User: Which surface of aspartate kinase from Candidatus Micrarchaeota does this antibody Fv cover?

Target, possibly a single domain: MDLKLYKRPVSSLSITGERVRVTPEVIAKFSSALSAKMINIYCISMGEYSISFFVDDVDMAKARDALEEIVAKTASFGALSITRNLGIVTVTGMEFISKPGVIAKLAEVLASKNINIISISTSFDSAVFVLNWDDCKKAYDAIGRDFRL

Starting Fv: VH: DVQLQESGPSLVKPSQTLSLTCSVTGDSKSNGFWSWIRKFPGNRLEYMGYVNSDGNTHYNPSLKSRISITRDTSKNQYYLDLNSVTTEDTATYYCANWFLAYWGQGTLVTVSA VL: DIVLTQSPATLSVTPGNSVSLSCRASQSVYNKLHWYQQKSHESPRLLIKAATELQSGIPSRFSGSGSGTDFTLSINSVETEDFGMYFCQQGLYANPTFGGGTKLEIK

Co-folded model of the target and the binder:
């Protein structure tokens, strides 16, 4: 299993509301606004009534301004929420493909250290954990120790 | 068509948990966000937080360590728990939809010994 | 938090006259500013959404204006049922905040 800690803190910018309908057009509109400002998006988290973008903390102010403008024009009651000082830990390995329960075991390790998980994104052979920045080193060490074997 | 009704005790002792229920009728299949707001003596309004249909919550940072908002979708009811209350928590408590277009009648909760 | 400052705190008016109520935000809220009326022993009632949009069922003597940081609620020819408290509220962020209110009372 390969374990990587992203070297910079990130921010979450979320748009949430009863009338916020997450469609391909909405995703494209917000993503294009961030891209036009040269802001990398590391993760997008979506629910039926919310969408969250994860960007470098240093880009938060630019991202905020771009998204505020869209929220003001798009839906009267959509609201913005920002969380700073997050970090990204990525776990990659063929164990995700070959063995059920890898995500659950990783989550148990983090829970045993009282590490709050902000978001999990999974792909074929990997999991991306978004955590509080201050917890990332502890999470990295705990996962590295428990999956050594 | 949407009606909201707050219920719960009108008197709570300091250090206890204030627990209120919001019952929603006329829209039992709402995918909405349901909020709690309070009005203090002197007419100051404070947004407390919401819960949505997925169970996701957002809380006023000033209350974050003491507040819990939950939902029972089968009863179309929404619950406020405020821990460790003091006399400063005496207020009229309202539930409302997230857009604050539909409000309950409000319930006065007094915190005193 | 975005602080909303309402002025005046109290406004005395004779029915039939017109009034304007001010709300100033500590930072831009674009048009995400809403106005509420609360009469004695009643729940707040939404009057104006998004700075200028009159809510359905609200009399046309109410109007809203402004954007950014400075907002006004206007009442043309105040009627006796208009007396009560008026609040502004910002909805740009997920933790909305309210102004301190303006009491509209009979002169």
């Amino acid at each position: 299993m390969d374990l990587k800690l992203y070297k910079r803190p990130v921010s979450s910018l979320s748009i949430t509301g009863e009338r916020v309908r997450v469609t391909p057009e909405v995703i494209a509109k917000f993503s294009s606004a961030l891209s036009a400002k040269m802001i990398n998006i590391y993760c997008i988290s979506m629910g039926e009534y919310s969408i969250s973008f994860f960007v470098d903390d240093v880009d938060m102010a630019k991202a905020r301004d771009a998204l505020e403008e869209i929220v003001a024009k798009t839906a009267s009651f959509g609201a913005l929420s920002i969380t700073r000082n997050l970090g990204i830990v990525t776990v990659t390995g063929m164990e995700f493909i070959s063995k059920p329960g890898v995500i659950a075991k990783l989550a148990e390790v983090l829970a045993s250290k009282n590490i709050n998980i902000i978001s999990i994104s999974t792909s074929f052979d990997s999991a991306v954990f978004v955590l509080n920045w201050d917890d990332c080193k502890k999470a990295y060490d705990a996962i590295g120790r428990d999956f050594r074997l | 068509d949407v009606q909201l009704q707050e219920s719960g005790p009108s008197l709570v002792k300091p250090s206890q948990t204030l627990s209120l229920t919001c019952s929603v009728t006329g829209d039992s299949k709402s995918n909405g966000f349901w909020s709690w707001i309070r009005k203090f003596p002197g007419n100051r309004l404070e947004y407390m937080g919401y819960v949505n249909s997925d169970g996701n919550t957002h809380y006023n940072p000033s209350l974050k360590s003491r507040i819990s908002i939950t939902r029972d979708t089968s009863k179309n009811q929404y619950y406020l728990d405020l821990n460790s209350v003091t006399t400063e928590d005496t207020a009229t408590y309202y539930c409302a939809n997230w857009f604050l277009a539909y409000w309950g009648q409000g319930t006065l909760v007094t915190v005193s010994a | 938090d975005i602080v909303l400052t309402q002025s005046p705190a109290t406004l005395s008016v004779t029915p039939g006259n017109s009034v304007s109520l001010s709300c100033r935000a500590s930072q831009s809220v674009y048009n995400k500013l809403h106005w509420y009326q609360q009469k004695s022993h009643e729940s707040p009632r939404l009057l104006i959404k998004a700075a200028t949009e009159l809510q359905s069922g609200i009399p046309s003597r109410f109007s809203g204006s402004g954007s950014g940081t400075d907002f006004t609620l206007s009442i043309n020819s105040v009627e006796t049922e208009d007396f009560g408290m008026y609040f502004c509220q910002q909805g740009l962020y997920a933790n909305p905040t309210f102004g301190g209110g303006t009491k509209l009372e009979i002169k």

Expert: It covers two neighbouring patches. VH meets the target's Thr16 to Arg19, Tyr49, Gly78 and Ala79. VL lies against a target helix bearing Glu68, Glu69, Val71 and Ala72, and forms backbone hydrogen bonds with the strand at Leu80. Numbering is sequential along each chain. All structures and binding effects here are predictions, with nothing measured.

User: With that Fv as the baseline, what does VH p.Phe99Pro + VL p.Tyr30Phe + VL p.Lys32Arg + VL p.Tyr93Leu do?

Expert: It scores far below the baseline. With no reliable pose, its contacts are unknown. It removes the hydroxyls of both VL tyrosines, which hydrogen-bond to target Glu68, and the VH ring resting on Glu18 and Arg19. Either loss could matter, but no mutation is isolated.

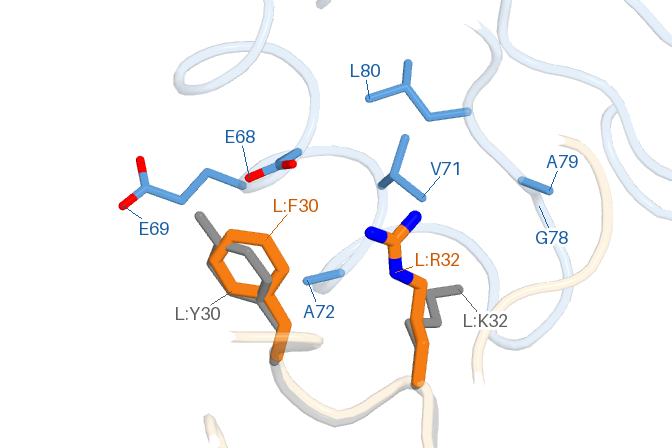
VL p.Lys32Arg + VL p.Tyr30Phe are overlaid on the baseline pose near Glu68 and Val71, with old side chains gray, new ones orange and target residues blue. Each close-up shows one of several predicted models, with close polar atoms joined by dashes; a bond that most other predictions lack is treated as absent in the text.

User: What about VH p.Asn52Gln?

Expert: The modelled interface is essentially unchanged. Asn52 has no consistent target contact, and the longer glutamine only grazes target Thr16 and Tyr49. The baseline stays.

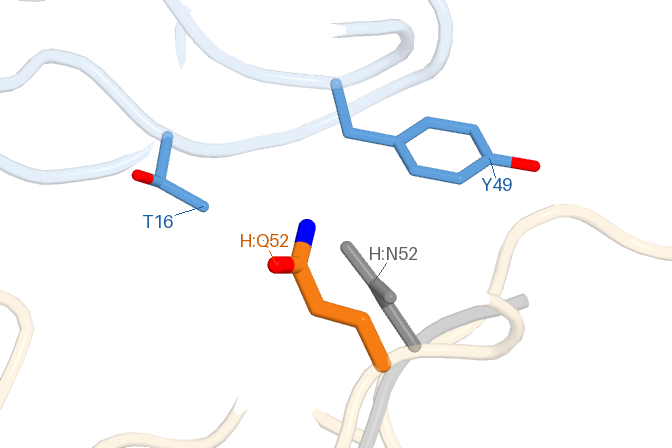
VH p.Asn52Gln is shown with target Thr16 and Tyr49.

User: And VH p.Gly32Ala?

Expert: The modelled interaction gets stronger, making this the baseline. Glycine only brushes target Glu18, whereas alanine packs against Glu18 and Tyr49. The backbones of VH Ala32 and Phe33 now hydrogen-bond to Glu18, although VH Phe99 loses its packing there. Alanine is less flexible than glycine and may steady CDR-H1 in a shape that suits this glutamate.

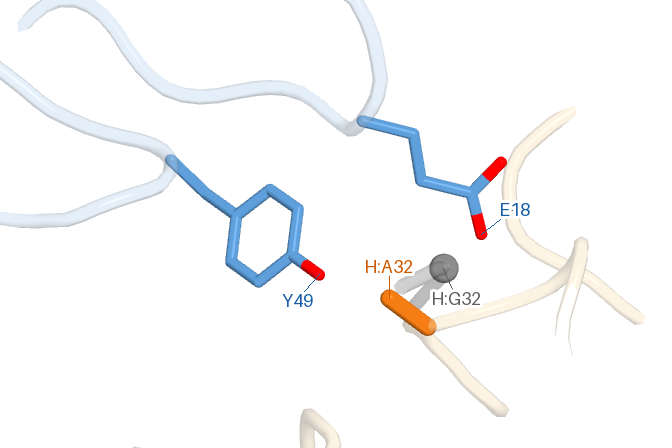
VH p.Gly32Ala is shown with target Glu18 and Tyr49.

User: How does VH p.Asn52Gln fare on this baseline?

Expert: It scores about level, so it is not kept. A faint touch on target Tyr49 extends to Thr16, and VH Asp54 no longer sits near the like-charged target Glu48, without evident benefit.

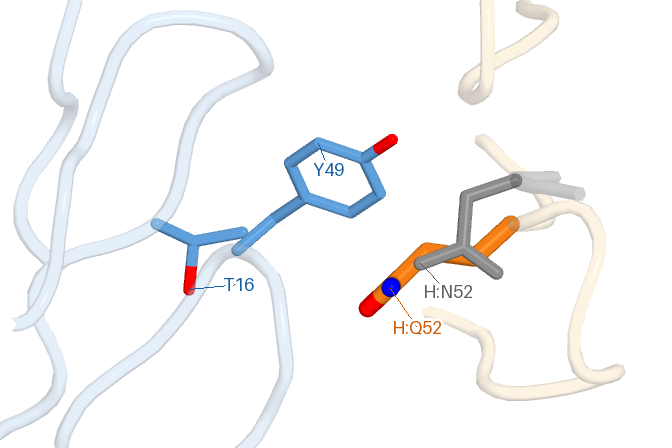
VH p.Asn52Gln appears beside target Thr16 and Tyr49.

User: What happens with VH p.Ser30Ala + VL p.Tyr30Asn + VL p.Lys32Tyr + VL p.Gly91Leu?

Expert: The modelled interface deteriorates sharply, and the design is dropped. No dependable pose emerges. In the baseline, VL Tyr30 covers the target helix, VL Lys32 hydrogen-bonds to the backbone of Val71, and VL Gly91 lies near Gly78 and Ala79. Lost helix contacts or crowding by leucine are possible causes.

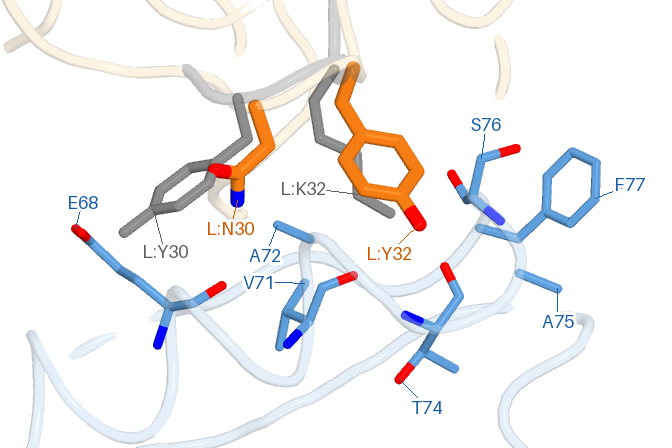
VL p.Lys32Tyr + VL p.Tyr30Asn are overlaid on the baseline pose near target Glu68, Val71 and Ala72.

User: What about VH p.Asn31Lys + VH p.Phe33Ile + VH p.Asn52Gln + VH p.Trp98Phe?

Expert: This design scores above the baseline and replaces it. Lys31 packs against target Glu18, which asparagine hardly reaches, and its positive charge may suit that acid. Ile33 keeps the Gly17 and Glu18 packing and the backbone hydrogen bond, but gives up Thr16 and Tyr49. Gln52 now rests on Tyr49. Phe98 retains only Thr16 from tryptophan's wider footprint, and VH Tyr50 joins it there. The smaller side chains may let VH settle differently, but the credit belongs to the set.

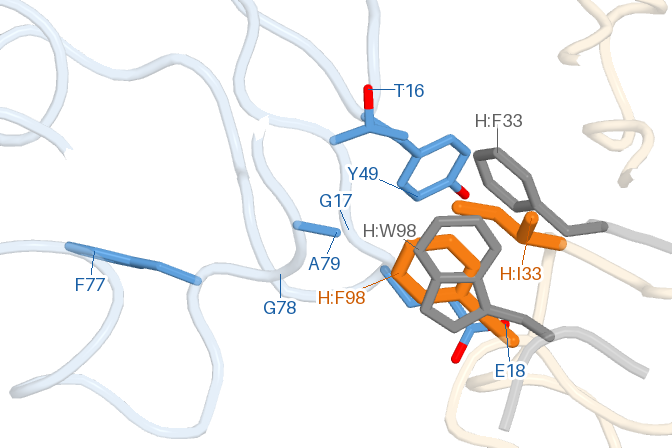
VH p.Phe33Ile + VH p.Trp98Phe are shown with target Thr16, Gly17, Glu18 and Tyr49.

User: What does VH p.Tyr50Phe do?

Expert: The score hardly moves, and tyrosine stays. Both rings pack against target Thr16, suggesting that the hydroxyl adds little.

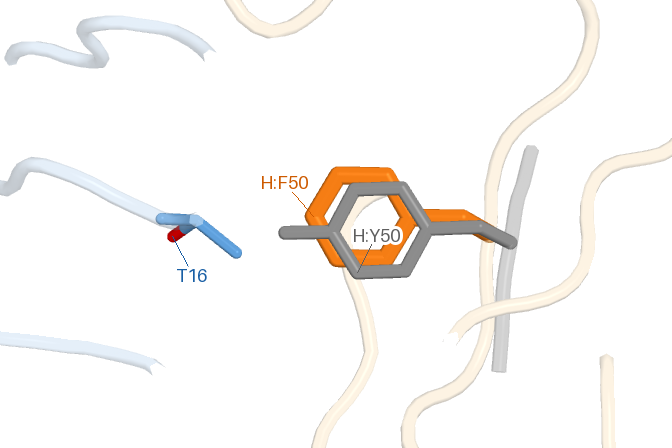
VH p.Tyr50Phe is shown with target Thr16.

User: And VH p.Lys31Asn + VH p.Ala32Val + VL p.Asn31Arg + VL p.Leu92Phe?

Expert: The modelled interaction gets much weaker, so none is kept. VH Asn31 barely reaches target Glu18, VH Val32 keeps its backbone bond to it, and VL Arg31 finds no steady partner. VL Phe92 holds the Leu80 bond and spreads from Glu68 onto Val71 and Ala72. Meanwhile, VL Tyr30 loses Glu69, VL Lys32 loses Ala72 and VH Tyr50 loses Thr16. The bulkier residues may displace their neighbours, though the contacts single out no cause.

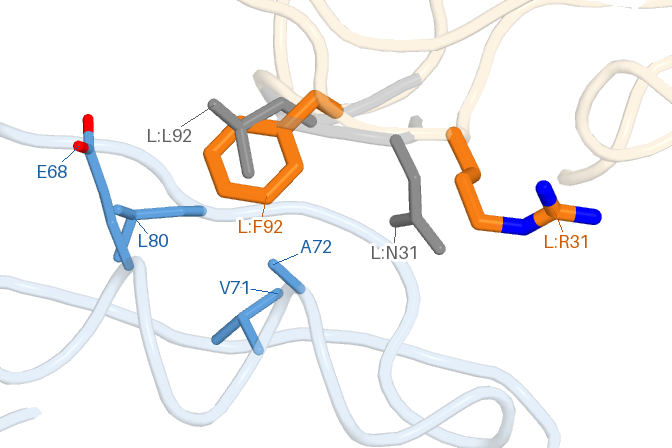
VL p.Leu92Phe + VL p.Asn31Arg are shown with target Glu68, Val71, Ala72 and Leu80.

User: How does VL p.Tyr30Ala fare?

Expert: It scores below the baseline, and tyrosine remains. The tyrosine hydrogen-bonds to target Glu68 and lies across Glu68, Glu69 and Ala72, while alanine merely skims Ala72. VL Lys32 also loses its Ala72 contact. A large ring seems useful for covering this face of the helix.

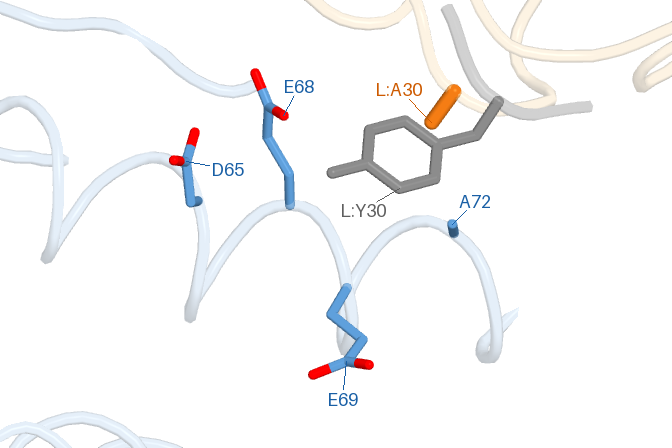
VL p.Tyr30Ala is shown with target Glu68, Glu69 and Ala72.

User: What about VH p.Ile33His?

Expert: The modelled interface deteriorates, so isoleucine stays. Histidine packs against target Tyr49 instead of Gly17 and Glu18. The backbone bonds from VH positions 32 and 33 to Glu18 disappear, as does VH Lys31's packing. VH Phe98 and Phe99 pick up Glu18, apparently without making up for the lost grip of CDR-H1.

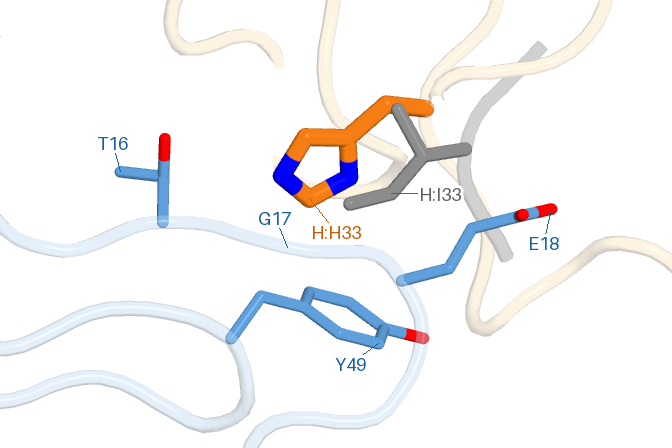
VH p.Ile33His is shown with target Gly17, Glu18 and Tyr49.

User: And VL p.Pro96Ser?

Expert: The modelled interaction gets stronger, and this becomes the baseline. Neither residue has a steady target contact, so contacts do not explain the gain. Replacing the rigid proline might help CDR-L3 settle, but that is conjecture.

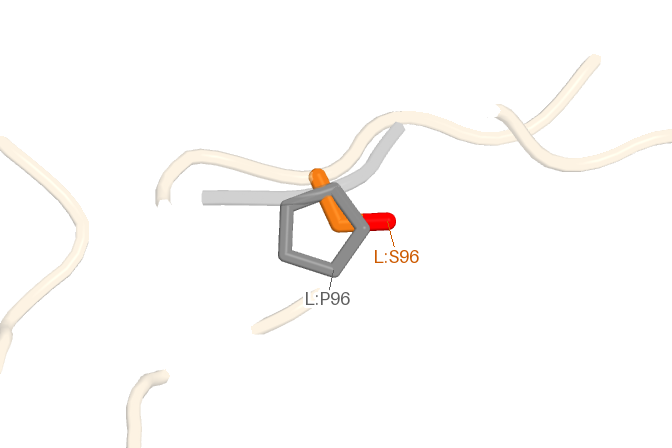
VL p.Pro96Ser is shown with no target residue near enough to draw.

User: What does VH p.Ile33Val + VL p.Tyr30Leu + VL p.Gly91Ser + VL p.Ala94Ser do?

Expert: It scores well below the baseline and is discarded. Like histidine, VH Val33 trades target Gly17 and Glu18 for Tyr49, and both CDR-H1 backbone bonds to Glu18 vanish. VL Leu30 keeps Glu68 and Ala72 but misses Glu69, and VL Tyr93 stops packing on Glu68. The serines preserve the earlier contacts, including the Leu80 bond. Both patches seem to loosen, though each mutation's share is unknown.

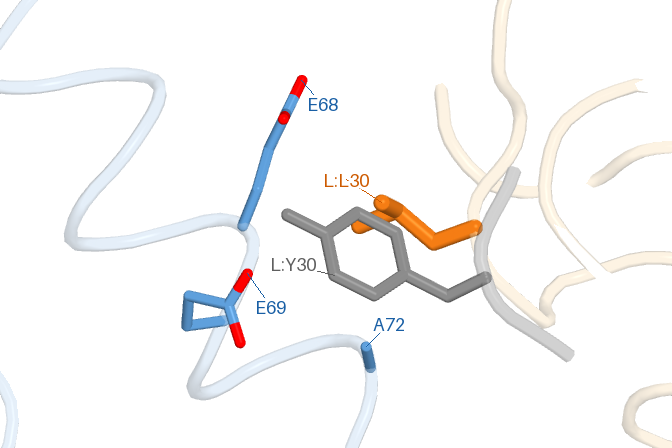
VL p.Tyr30Leu is shown with target Glu68, Glu69 and Ala72.

User: What happens with VL p.Leu92Pro?

Expert: The modelled interface deteriorates severely, and leucine stays. The variant has no credible pose. Leu92 packs against target Glu68 and forms a backbone hydrogen bond with Leu80. Proline lacks an amide hydrogen and restricts the backbone, so it probably disrupts this strand-like pairing.

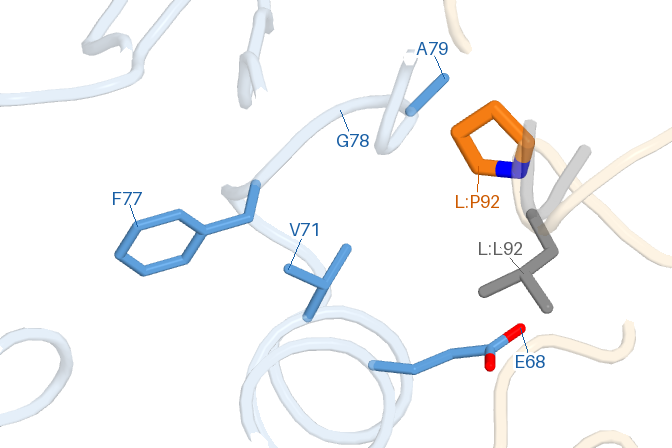
VL p.Leu92Pro is shown with target Glu68, Val71, Gly78 and Ala79.

User: How about VL p.Lys32Gly?

Expert: The modelled interaction gets weaker, so lysine is retained. It packs against target Val71 and Ala72, probably through its hydrocarbon stem, whereas glycine makes no lasting contact. New contacts elsewhere, including a hydrogen bond from VL Asn31 to the Ala72 backbone, apparently fail to compensate.

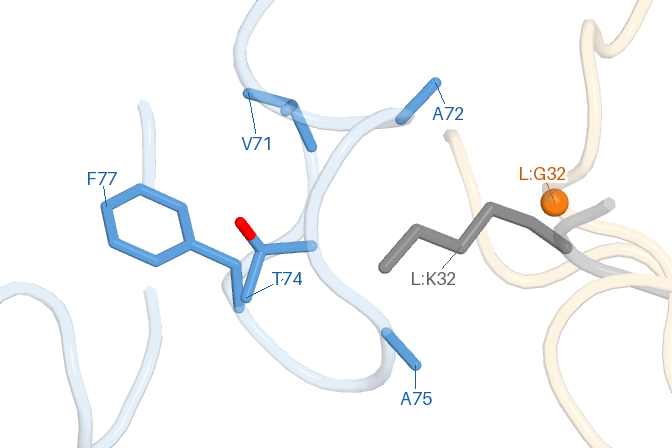
VL p.Lys32Gly is shown with target Val71 and Ala72.

User: And VH p.Ile33Gln + VH p.Tyr50Asn + VL p.Leu92Phe + VL p.Tyr93Gly?

Expert: This design scores far below the baseline, which stands. It cannot be placed with confidence. The mutations replace VH side chains lying on target Thr16 to Glu18 and remove VL Tyr93, which hydrogen-bonds to Glu68 and packs against Glu68 and Leu80. Disturbing both patches together may explain the fall.

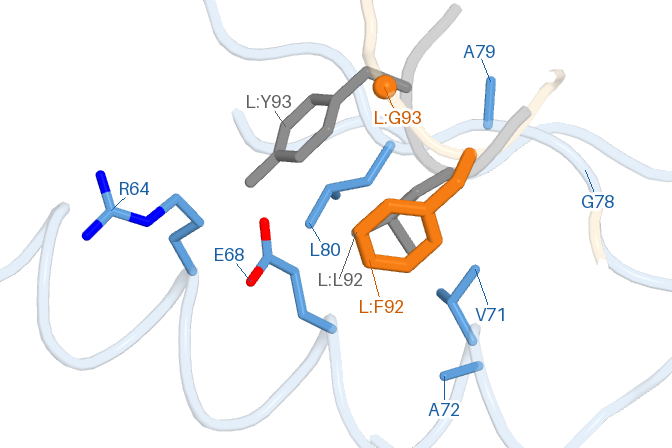
VL p.Leu92Phe + VL p.Tyr93Gly are overlaid on the baseline pose near target Glu68, Val71 and Leu80.

User: Which design is best overall?

Expert: The one carrying VH p.Asn31Lys + VH p.Gly32Ala + VH p.Phe33Ile + VH p.Asn52Gln + VH p.Trp98Phe + VL p.Pro96Ser. It scores far above the start, and its interface is predicted with confidence.

Final Fv: VH: DVQLQESGPSLVKPSQTLSLTCSVTGDSKSKAIWSWIRKFPGNRLEYMGYVQSDGNTHYNPSLKSRISITRDTSKNQYYLDLNSVTTEDTATYYCANFFLAYWGQGTLVTVSA VL: DIVLTQSPATLSVTPGNSVSLSCRASQSVYNKLHWYQQKSHESPRLLIKAATELQSGIPSRFSGSGSGTDFTLSINSVETEDFGMYFCQQGLYANSTFGGGTKLEIK

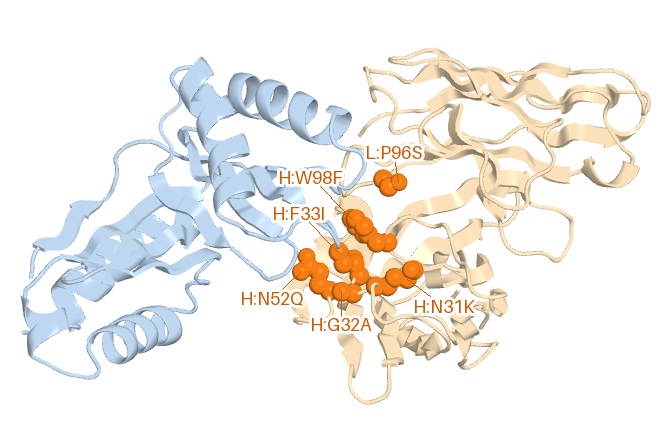
The whole final complex shows the target in pale blue and the binder in pale orange, with side chains that differ from the start as orange spheres.

User: What does this target want from a binder?

Expert: The predictions favor a hold on both patches. At target Glu18, they favor backbone hydrogen bonds from CDR-H1, with alanine at VH 32 and isoleucine at VH 33. Aromatic rings at VH 50 and 98 cover Thr16, and the hydroxyl at VH 50 appears optional. VH Lys31, Gln52 and Phe98 are supported only as part of a group.

On the target helix, they favor a large ring like tyrosine at VL 30 and a long side chain like lysine at VL 32. VL Tyr93 bonds to Glu68 in the best design, though it is never changed alone. The backbones of VL 92 and 94 pair with target Leu80, and serine is preferred to proline at VL 96.

The predictions argue against proline at VL 92, stripping the side chains at VL 30 or 32, and substitutions at VH 33 that pull CDR-H1 away from Glu18.